# Reading a minibinder interface, edit by edit

The target is a four helix bundle protein from Bacteroidota.

Target sequence: MSKSIVSEKAYAFAVRVVRMYQHLSKDKKEFILSKQVLRSGTSIGANVEEATGGQSTADFIHKLSIARKEARETSYWLRLLHETGYIETKHFESIQADCL

Starting binder sequence: NSFGSDDDEQELKRFFGVMAAFSEADLKRRIIFKARVVAGEVSAGDSSADLLALGDAEIEARDKAAPSVLTPEDLMDVLDEYFLELENQ

Predicted starting complex, target first:
Amino acid sequence: MSKSIVSEKAYAFAVRVVRMYQHLSKDKKEFILSKQVLRSGTSIGANVEEATGGQSTADFIHKLSIARKEARETSYWLRLLHETGYIETKHFESIQADCL
Amino acid sequence: NSFGSDDDEQELKRFFGVMAAFSEADLKRRIIFKARVVAGEVSAGDSSADLLALGDAEIEARDKAAPSVLTPEDLMDVLDEYFLELENQ
């Protein structure tokens, strides 16, 4: 079964979230917000994967709506981590918030 | 494998931008259009702006009335096409 573009991108994003969690916990000694971003960021790909195995069109749409909510939450945590000095400005500035 | 490269940041921003622009209503419209193509009601090359301009009430009525004939692969194709369109906006 061929893999979707969205599934592949969401999984690659989840891998990067895990690496960010490792950095925040090990190098920055941040253990609270990093767990929040880990949960929400990896849930994006998990819900996209659940959508591919869905039993109906309605379930497919519902799982993708959940993934969108998790992406918005992850963006919030990343912005918070950046504003509090845990993430470097050059590497994690979110321009998406400016294009609303 | 290191965190924080410029390529990583650009890919994250692109993915977030698409997810933020994602609309459940637009996805439903595109699924409805695909189902009509599969059923032979319209041609695959026809782009129906009327379906893309459907109001919320019309979408909901068609969602209830039109059981899906789409395979999981058809649904993922619709999603990938939508994602790519948003990514190019």

Nothing here was measured: all structures and effects on binding are a model's predictions.

## Helix 1 and the loop beyond it

What happens when K13->F puts an aromatic ring in the binder's first helix? Predicted binding is much stronger. The lysine only grazed target residues E93 to Q96, whereas the phenylalanine rests against target F13 and I95. Covering these nonpolar side chains plausibly helps, as may a new salt bridge between binder E9 and target R16. This candidate becomes the current lead.

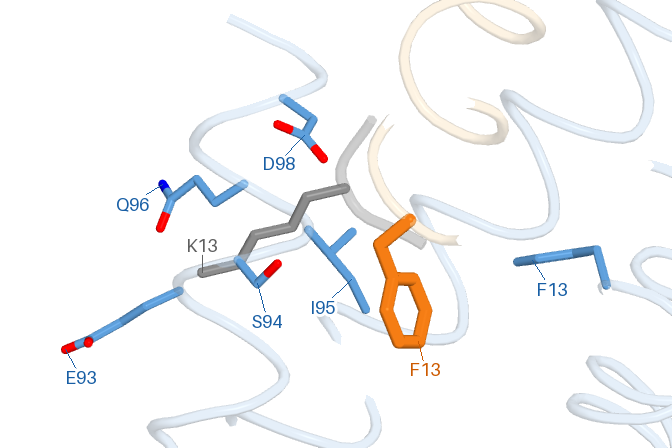
K13->F, with the old side chain in gray, the new one in orange, and target residues including F13 and I95 in blue. Here and below, any dashes link polar atoms that lie close in one sampled model; the text follows the consensus of the predictions, so the two can differ.

How does F16->A, one turn along the same helix, affect the binder? Predicted affinity is about the same, and the edit is not kept. The ring reached target F13, I44, A71, T74, S75, L78 and I95, while alanine retains only target F13. The binder also shifts, bringing its F3 to target H23 and its D6 to target K90, which may offset the loss.

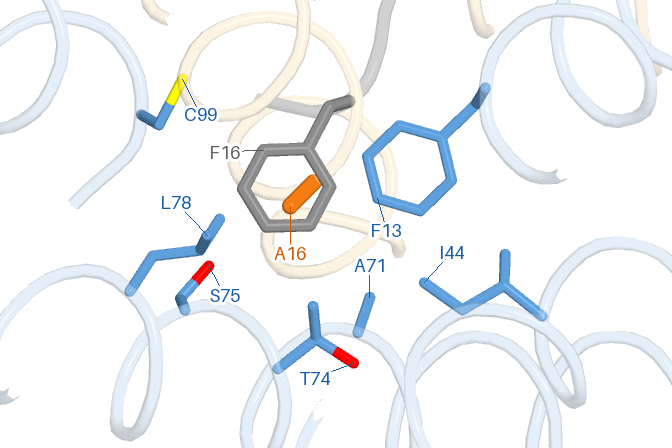
F16->A beside target F13, I44, A71 and L78.

Can isoleucine stand in for phenylalanine in the following loop, as F22->I? The edit is expected to reduce affinity, so the current lead stays. The backbone hydrogen bond to target R68 survives, but the side chain no longer lies against target L64 and R68. A flat ring probably covers the leucine and the arginine's long stem better than a short, branched group can.

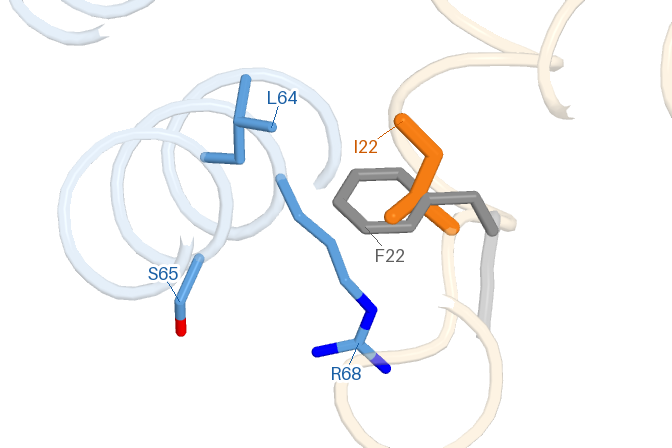
F22->I near target L64, S65 and R68.

## Helix 5, helix 1 and the loop

What does L79->V do in binder helix 5? This candidate is predicted to bind more weakly and is set aside. Both side chains touch target V6, F60 and L64, so the partners alone do not explain the result. The shorter valine may fill this hydrophobic patch less snugly, and it generally suits helices less well. Binder E11 also loses its salt bridge to target K9.

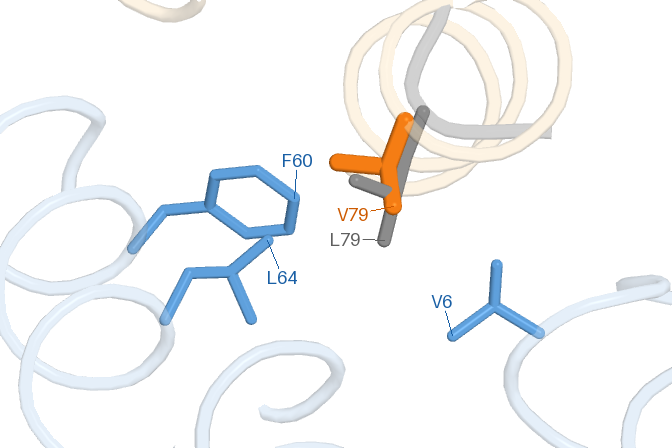
L79->V facing target V6, F60 and L64.

What if F13->R in helix 1 accompanies L79->M in helix 5? Predicted binding is essentially unchanged, and neither edit is carried forward. Methionine keeps the leucine's partners, while arginine leaves target F13 and lies along target S94, I95 and Q96. The two effects cannot be separated, but a ring at binder position 13 appears not to be essential.

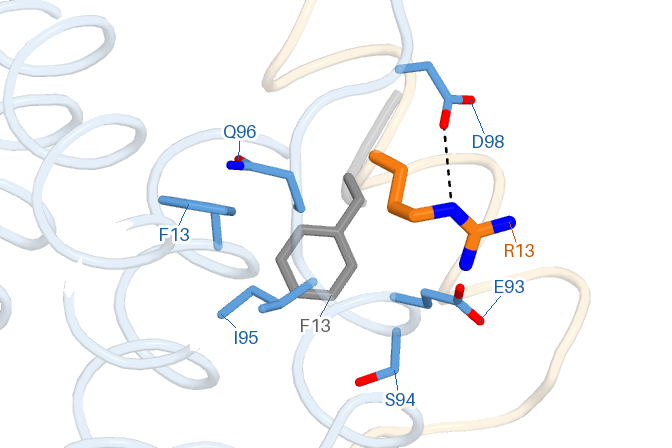
F13->R alongside target F13, S94, I95 and Q96.

How do F16->A and F22->I behave together? The calculation finds little difference from the current lead, which remains in place. Alanine again touches only target F13, and isoleucine just brushes target R68. Binder D6 gains a salt bridge to target K90, and binder F3 meets target H23. These contacts might compensate, though why the cost of F22->I alone disappears is unclear.

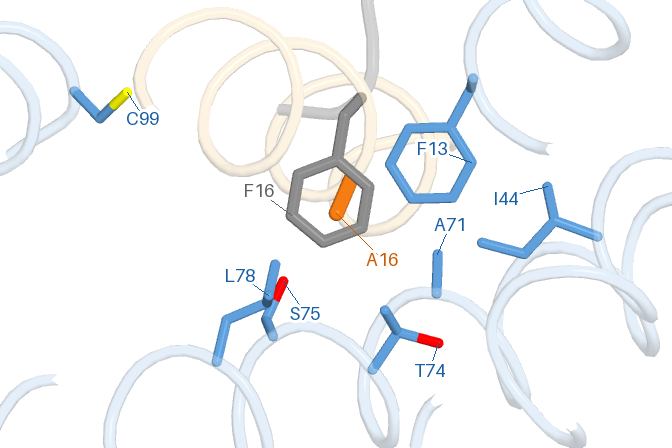
F16->A, from the paired edits, near target F13, A71, T74 and L78.

What comes of S23->W, which places a large ring in the binder loop? Predicted binding is far weaker, and serine stays. The serine had only a glancing contact with target R68, and tryptophan finds no lasting partner. Binder F16 loses target I44, and binder M19 loses target A71. Position 23 directly precedes helix 2, so a small polar residue may help start that helix or shape the loop.

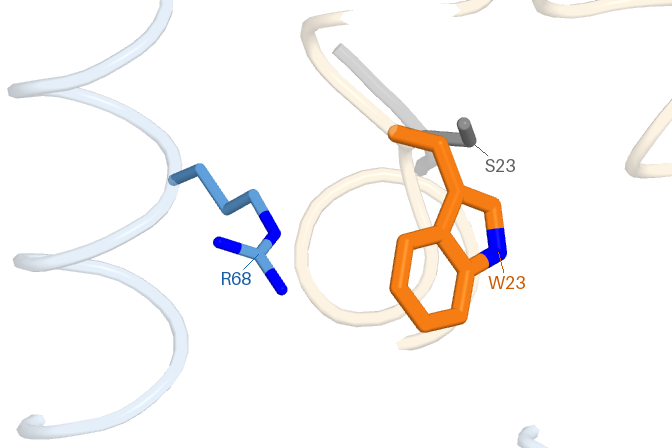
S23->W next to target R68.

## Helix 4 and the surrounding contacts

What follows when D63->L removes a charge from binder helix 4? The edit is predicted to boost binding. The aspartate hardly reached target T57, whereas leucine settles against target I61. Binder helix 2 already touches that isoleucine, so the new side chain probably extends a small hydrophobic cluster. This candidate is now the current lead, carrying both K13->F and D63->L.

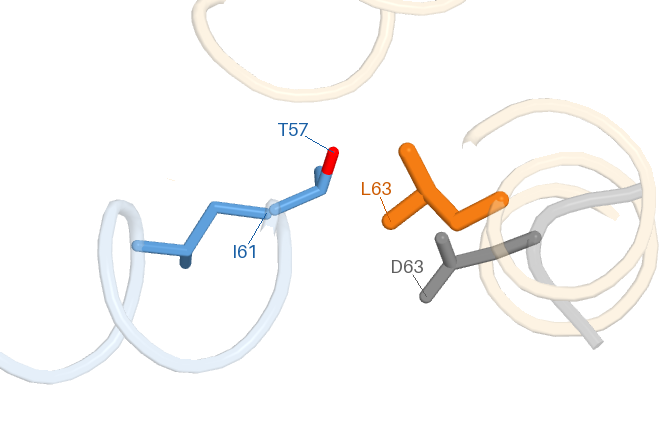
D63->L beside target T57 and I61.

With binder L63 in place, how does the loop edit F22->I fare? It is disfavored by the calculation and dropped. As before, the backbone holds on to target R68 while the side chain's contacts with target L64 and R68 vanish. Binder E9 also loses its salt bridge to target R16. The gain in helix 4 apparently does not make the loop's ring dispensable.

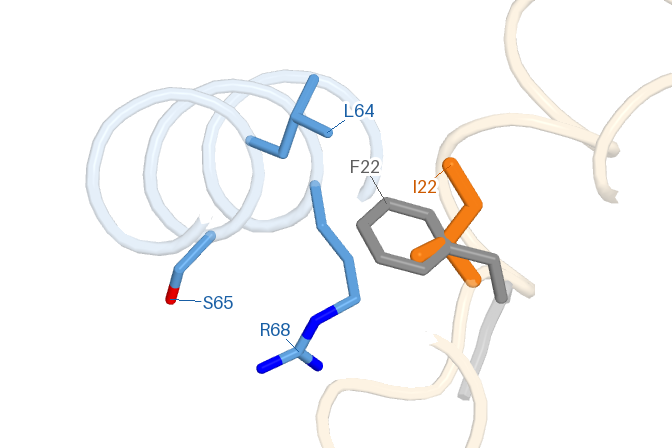
F22->I with target L64, S65 and R68 around it.

What is the effect of two added aromatics, P67->Y in helix 4 and L79->W in helix 5? Together they are expected to reduce affinity, and neither is kept. Tyrosine reaches target T57 and A58, where proline had no stable contact. Tryptophan keeps target V6, F60 and L64, but binder F15 loses target V6 and binder M19 loses target A71. The bulky indole might displace its neighbors, although either edit could be responsible.

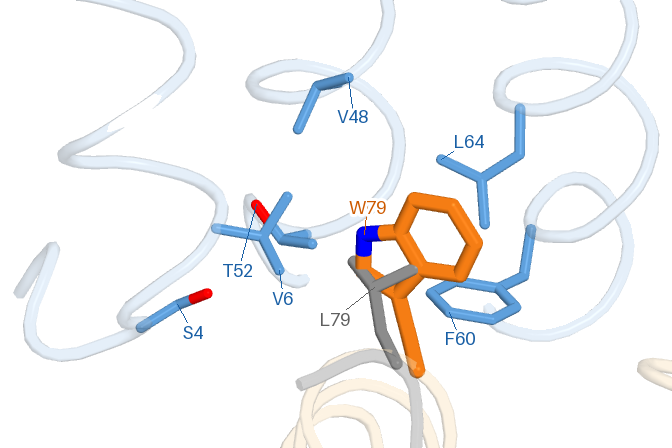
L79->W among target V6, F60 and L64.

What about F3->W in the binder's N-terminal loop, combined with M76->F in helix 5? Predicted affinity holds about level, so the current lead is retained. Tryptophan keeps target R16 and M20, adds target F13, V17 and T89, and makes a backbone hydrogen bond with target E88. Phenylalanine keeps target S4 and T52 and trades target M1 for V48, A51 and F60. A wider footprint need not mean tighter predicted binding.

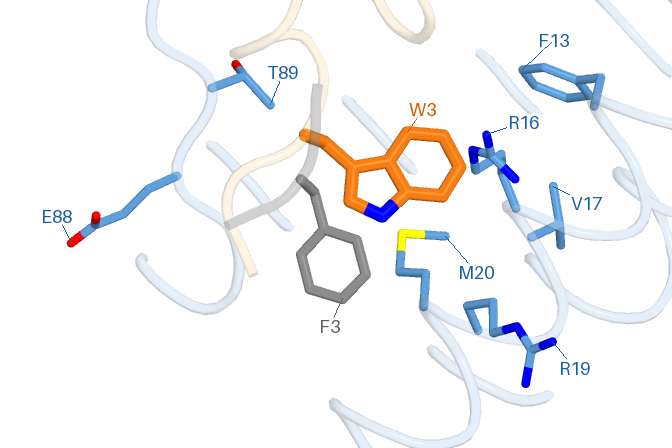
F3->W near target F13, R16, V17, M20 and E88.

## Helix 2, with helices 1 and 4

How much does one methylene group matter when E24->D shortens a side chain in helix 2? This candidate is predicted to bind far more weakly and is discarded. Glutamate touched target I61, hydrogen bonded to target S65 and formed a salt bridge with target R68. The model cannot place the variant reliably, so its contacts are unknown. Aspartate might hold its charge at an awkward distance or disturb the local backbone.

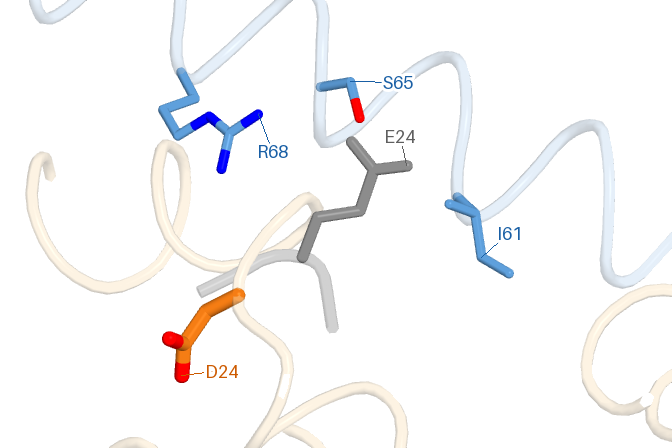
E24->D, with the variant laid onto the earlier design's pose, beside target I61, S65 and R68.

What happens with F13->V in helix 1 and P67->D in helix 4? The pair is expected to enhance affinity. Valine gives up the ring's contacts with target F13, H91 and I95 and touches target S94 instead. Aspartate, replacing a proline with no steady partner, meets target S56 and hydrogen bonds to both the backbone and side chain of target T57. The backbone of binder L63 also bonds to that threonine.

Target T57 begins a helix, where exposed backbone amides tend to welcome a carboxylate. That is a plausible explanation, though neither edit is tested alone. Both join binder L63 in the current lead.

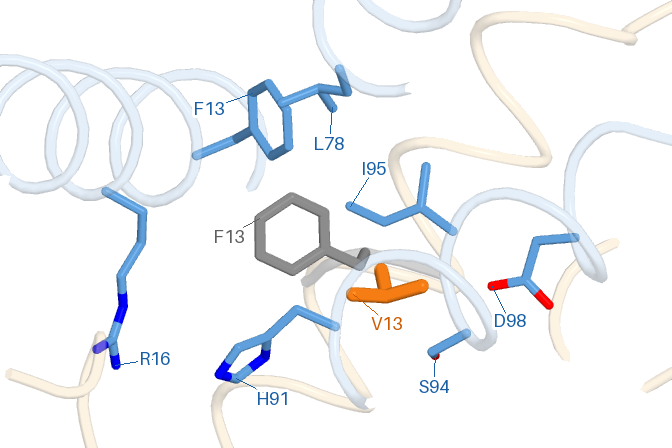
F13->V near target F13, H91, S94 and I95.

How does helix 2 respond to a nonpolar side chain, through E24->L? Predicted binding is about the same, and glutamate is retained. Leucine loses the hydrogen bond, the salt bridge and the contact with target I61, but lies against target S65 and R68. Nonpolar contact seems able to replace the polar links, so a missing salt bridge alone is unlikely to explain the aspartate result.

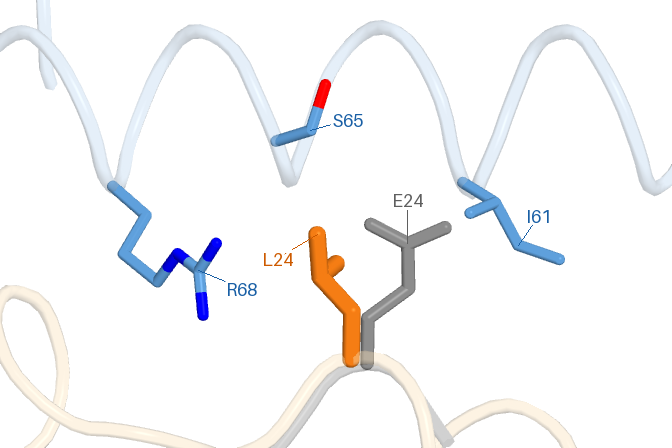
E24->L facing target I61, S65 and R68.

## In and around the hydrophobic face

What does A20->E bring to the end of binder helix 1? It is predicted to diminish binding, so alanine stays. Glutamate preserves the contact with target A71 and the backbone hydrogen bond to target R72, while also leaning on that arginine and hydrogen bonding to target S75. Partly burying a charge without a salt bridge may cost more than these additions return. Binder M19 also loses target A71.

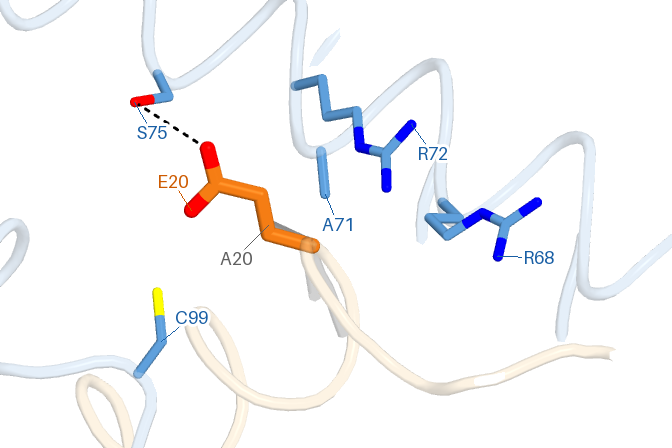
A20->E beside target A71, R72 and S75.

Now that the binder carries V13 and D67, what does F22->I do in the loop? Predicted binding is weaker, and the current lead stands. Once more the backbone bond to target R68 remains while the ring's contacts with target L64 and R68 go. Seeing this single edit behave alike in three backgrounds strengthens the inference that the ring's shape matters.

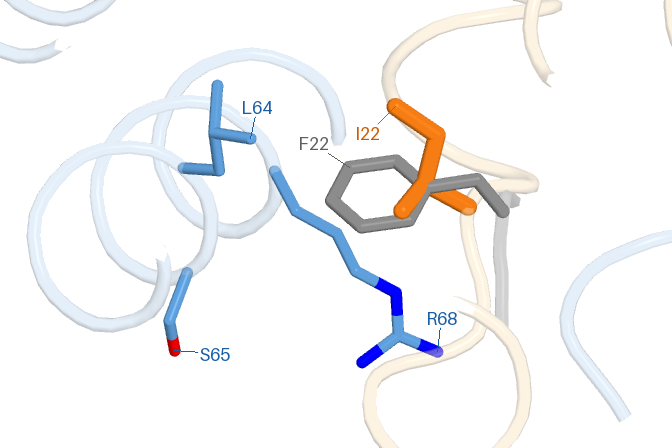
F22->I shown against target L64, S65 and R68.

How does helix 5 take two more polar side chains, M76->Q and F83->Y? The calculation disfavors the pair, and it is left behind. Methionine touched target S4, T52 and F60, but glutamine keeps only the serine. Tyrosine retains target V6 and adds target K9. Reduced nonpolar cover over target T52 and F60 is a reasonable suspect, though the edits are not separated and binder E11 also loses its salt bridge to target K9.

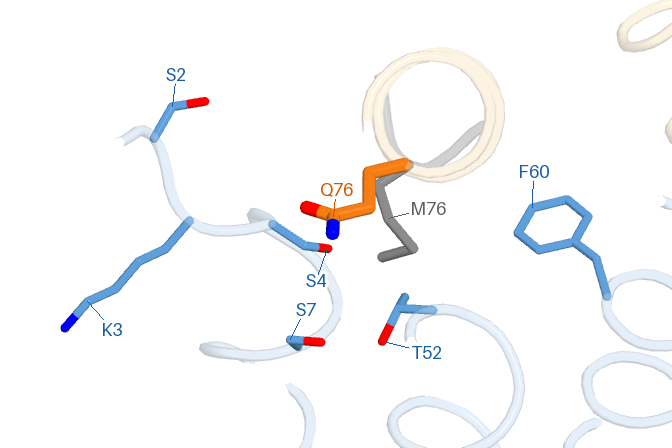
M76->Q near target S4, T52 and F60.

What results from L12->F in helix 1 together with I31->Y in helix 2? This candidate is predicted to bind more weakly and is not adopted. Phenylalanine keeps target A12 but exchanges target K9 and F13 for R16. Tyrosine keeps target F60 and I61 and adds target T57, while binder L63 loses its backbone bond to that threonine. Either ring may fit less neatly than the aliphatic side chain it replaces.

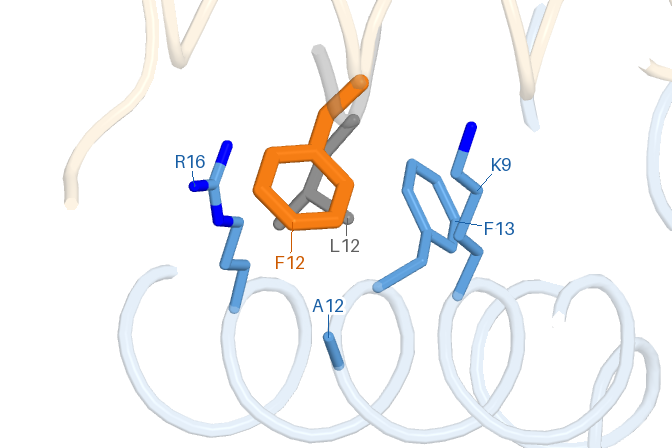
L12->F among target K9, A12, F13 and R16.

What if F15->I in helix 1 is paired with E24->M in helix 2? Affinity is expected to fall sharply, and neither edit is kept. The phenylalanine spanned target V6, K9, A10 and F13, whereas isoleucine reaches only the lysine. Methionine gives up glutamate's polar bonds but lies along target I61, L64, S65 and R68. Since leucine is tolerated at binder position 24, the lost ring is the likelier cause, though this remains unproven.

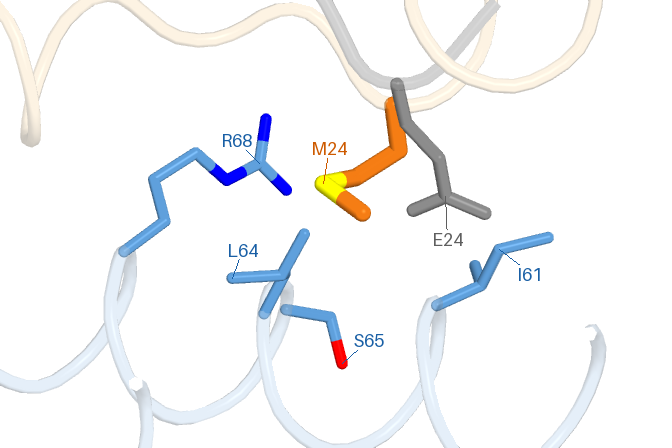
E24->M alongside target I61, L64, S65 and R68.

## The whole interface

The best design overall carries K13->V, D63->L and P67->D relative to the start. It is predicted to bind much more tightly than the starting binder, and its interface is modelled with confidence.

Final binder sequence: NSFGSDDDEQELVRFFGVMAAFSEADLKRRIIFKARVVAGEVSAGDSSADLLALGDAEIEARLKAADSVLTPEDLMDVLDEYFLELENQ

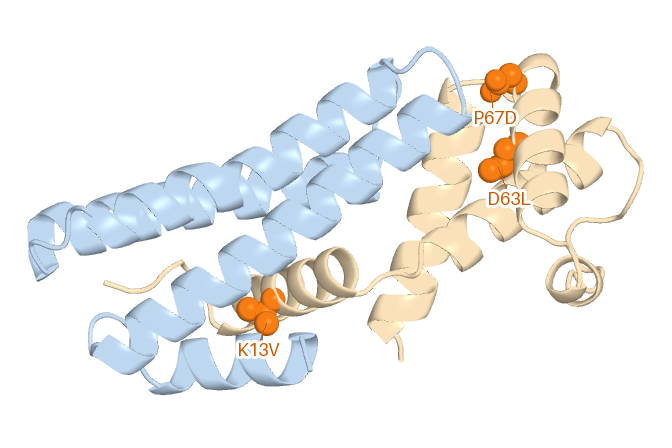
The final complex, with the target in pale blue, the binder in pale orange and the side chains that differ from the start as orange spheres.

The predictions favor a broad nonpolar face with a few well-placed polar groups. In binder helix 1, L12 and F15 cover the target's K9 to F13 stretch, while F16 and M19 reach target I44 and A71. Despite its many contacts, binder F16 can become alanine at little predicted cost. At binder position 13, phenylalanine is strongly favored over lysine, yet valine and arginine are both accommodated in paired edits.

Around target F60, I61, L64 and R68, the calculations favor a ring at binder position 22, leucine at 63 and 79, and glutamate or leucine at 24. Paired edits also give tentative support to isoleucine at binder position 31, a nonpolar side chain at 76, and aspartate at 67 facing target T57. Binder D80 and E87 supply polar links near the target's N-terminus, though their importance is untested.

The predictions argue most strongly against tryptophan at binder position 23, aspartate at 24, and the pairing of F15->I with E24->M. They also discourage glutamate at 20, isoleucine alone at 22 and valine at 79, and they give no reason to add bulk simply to touch more of the target.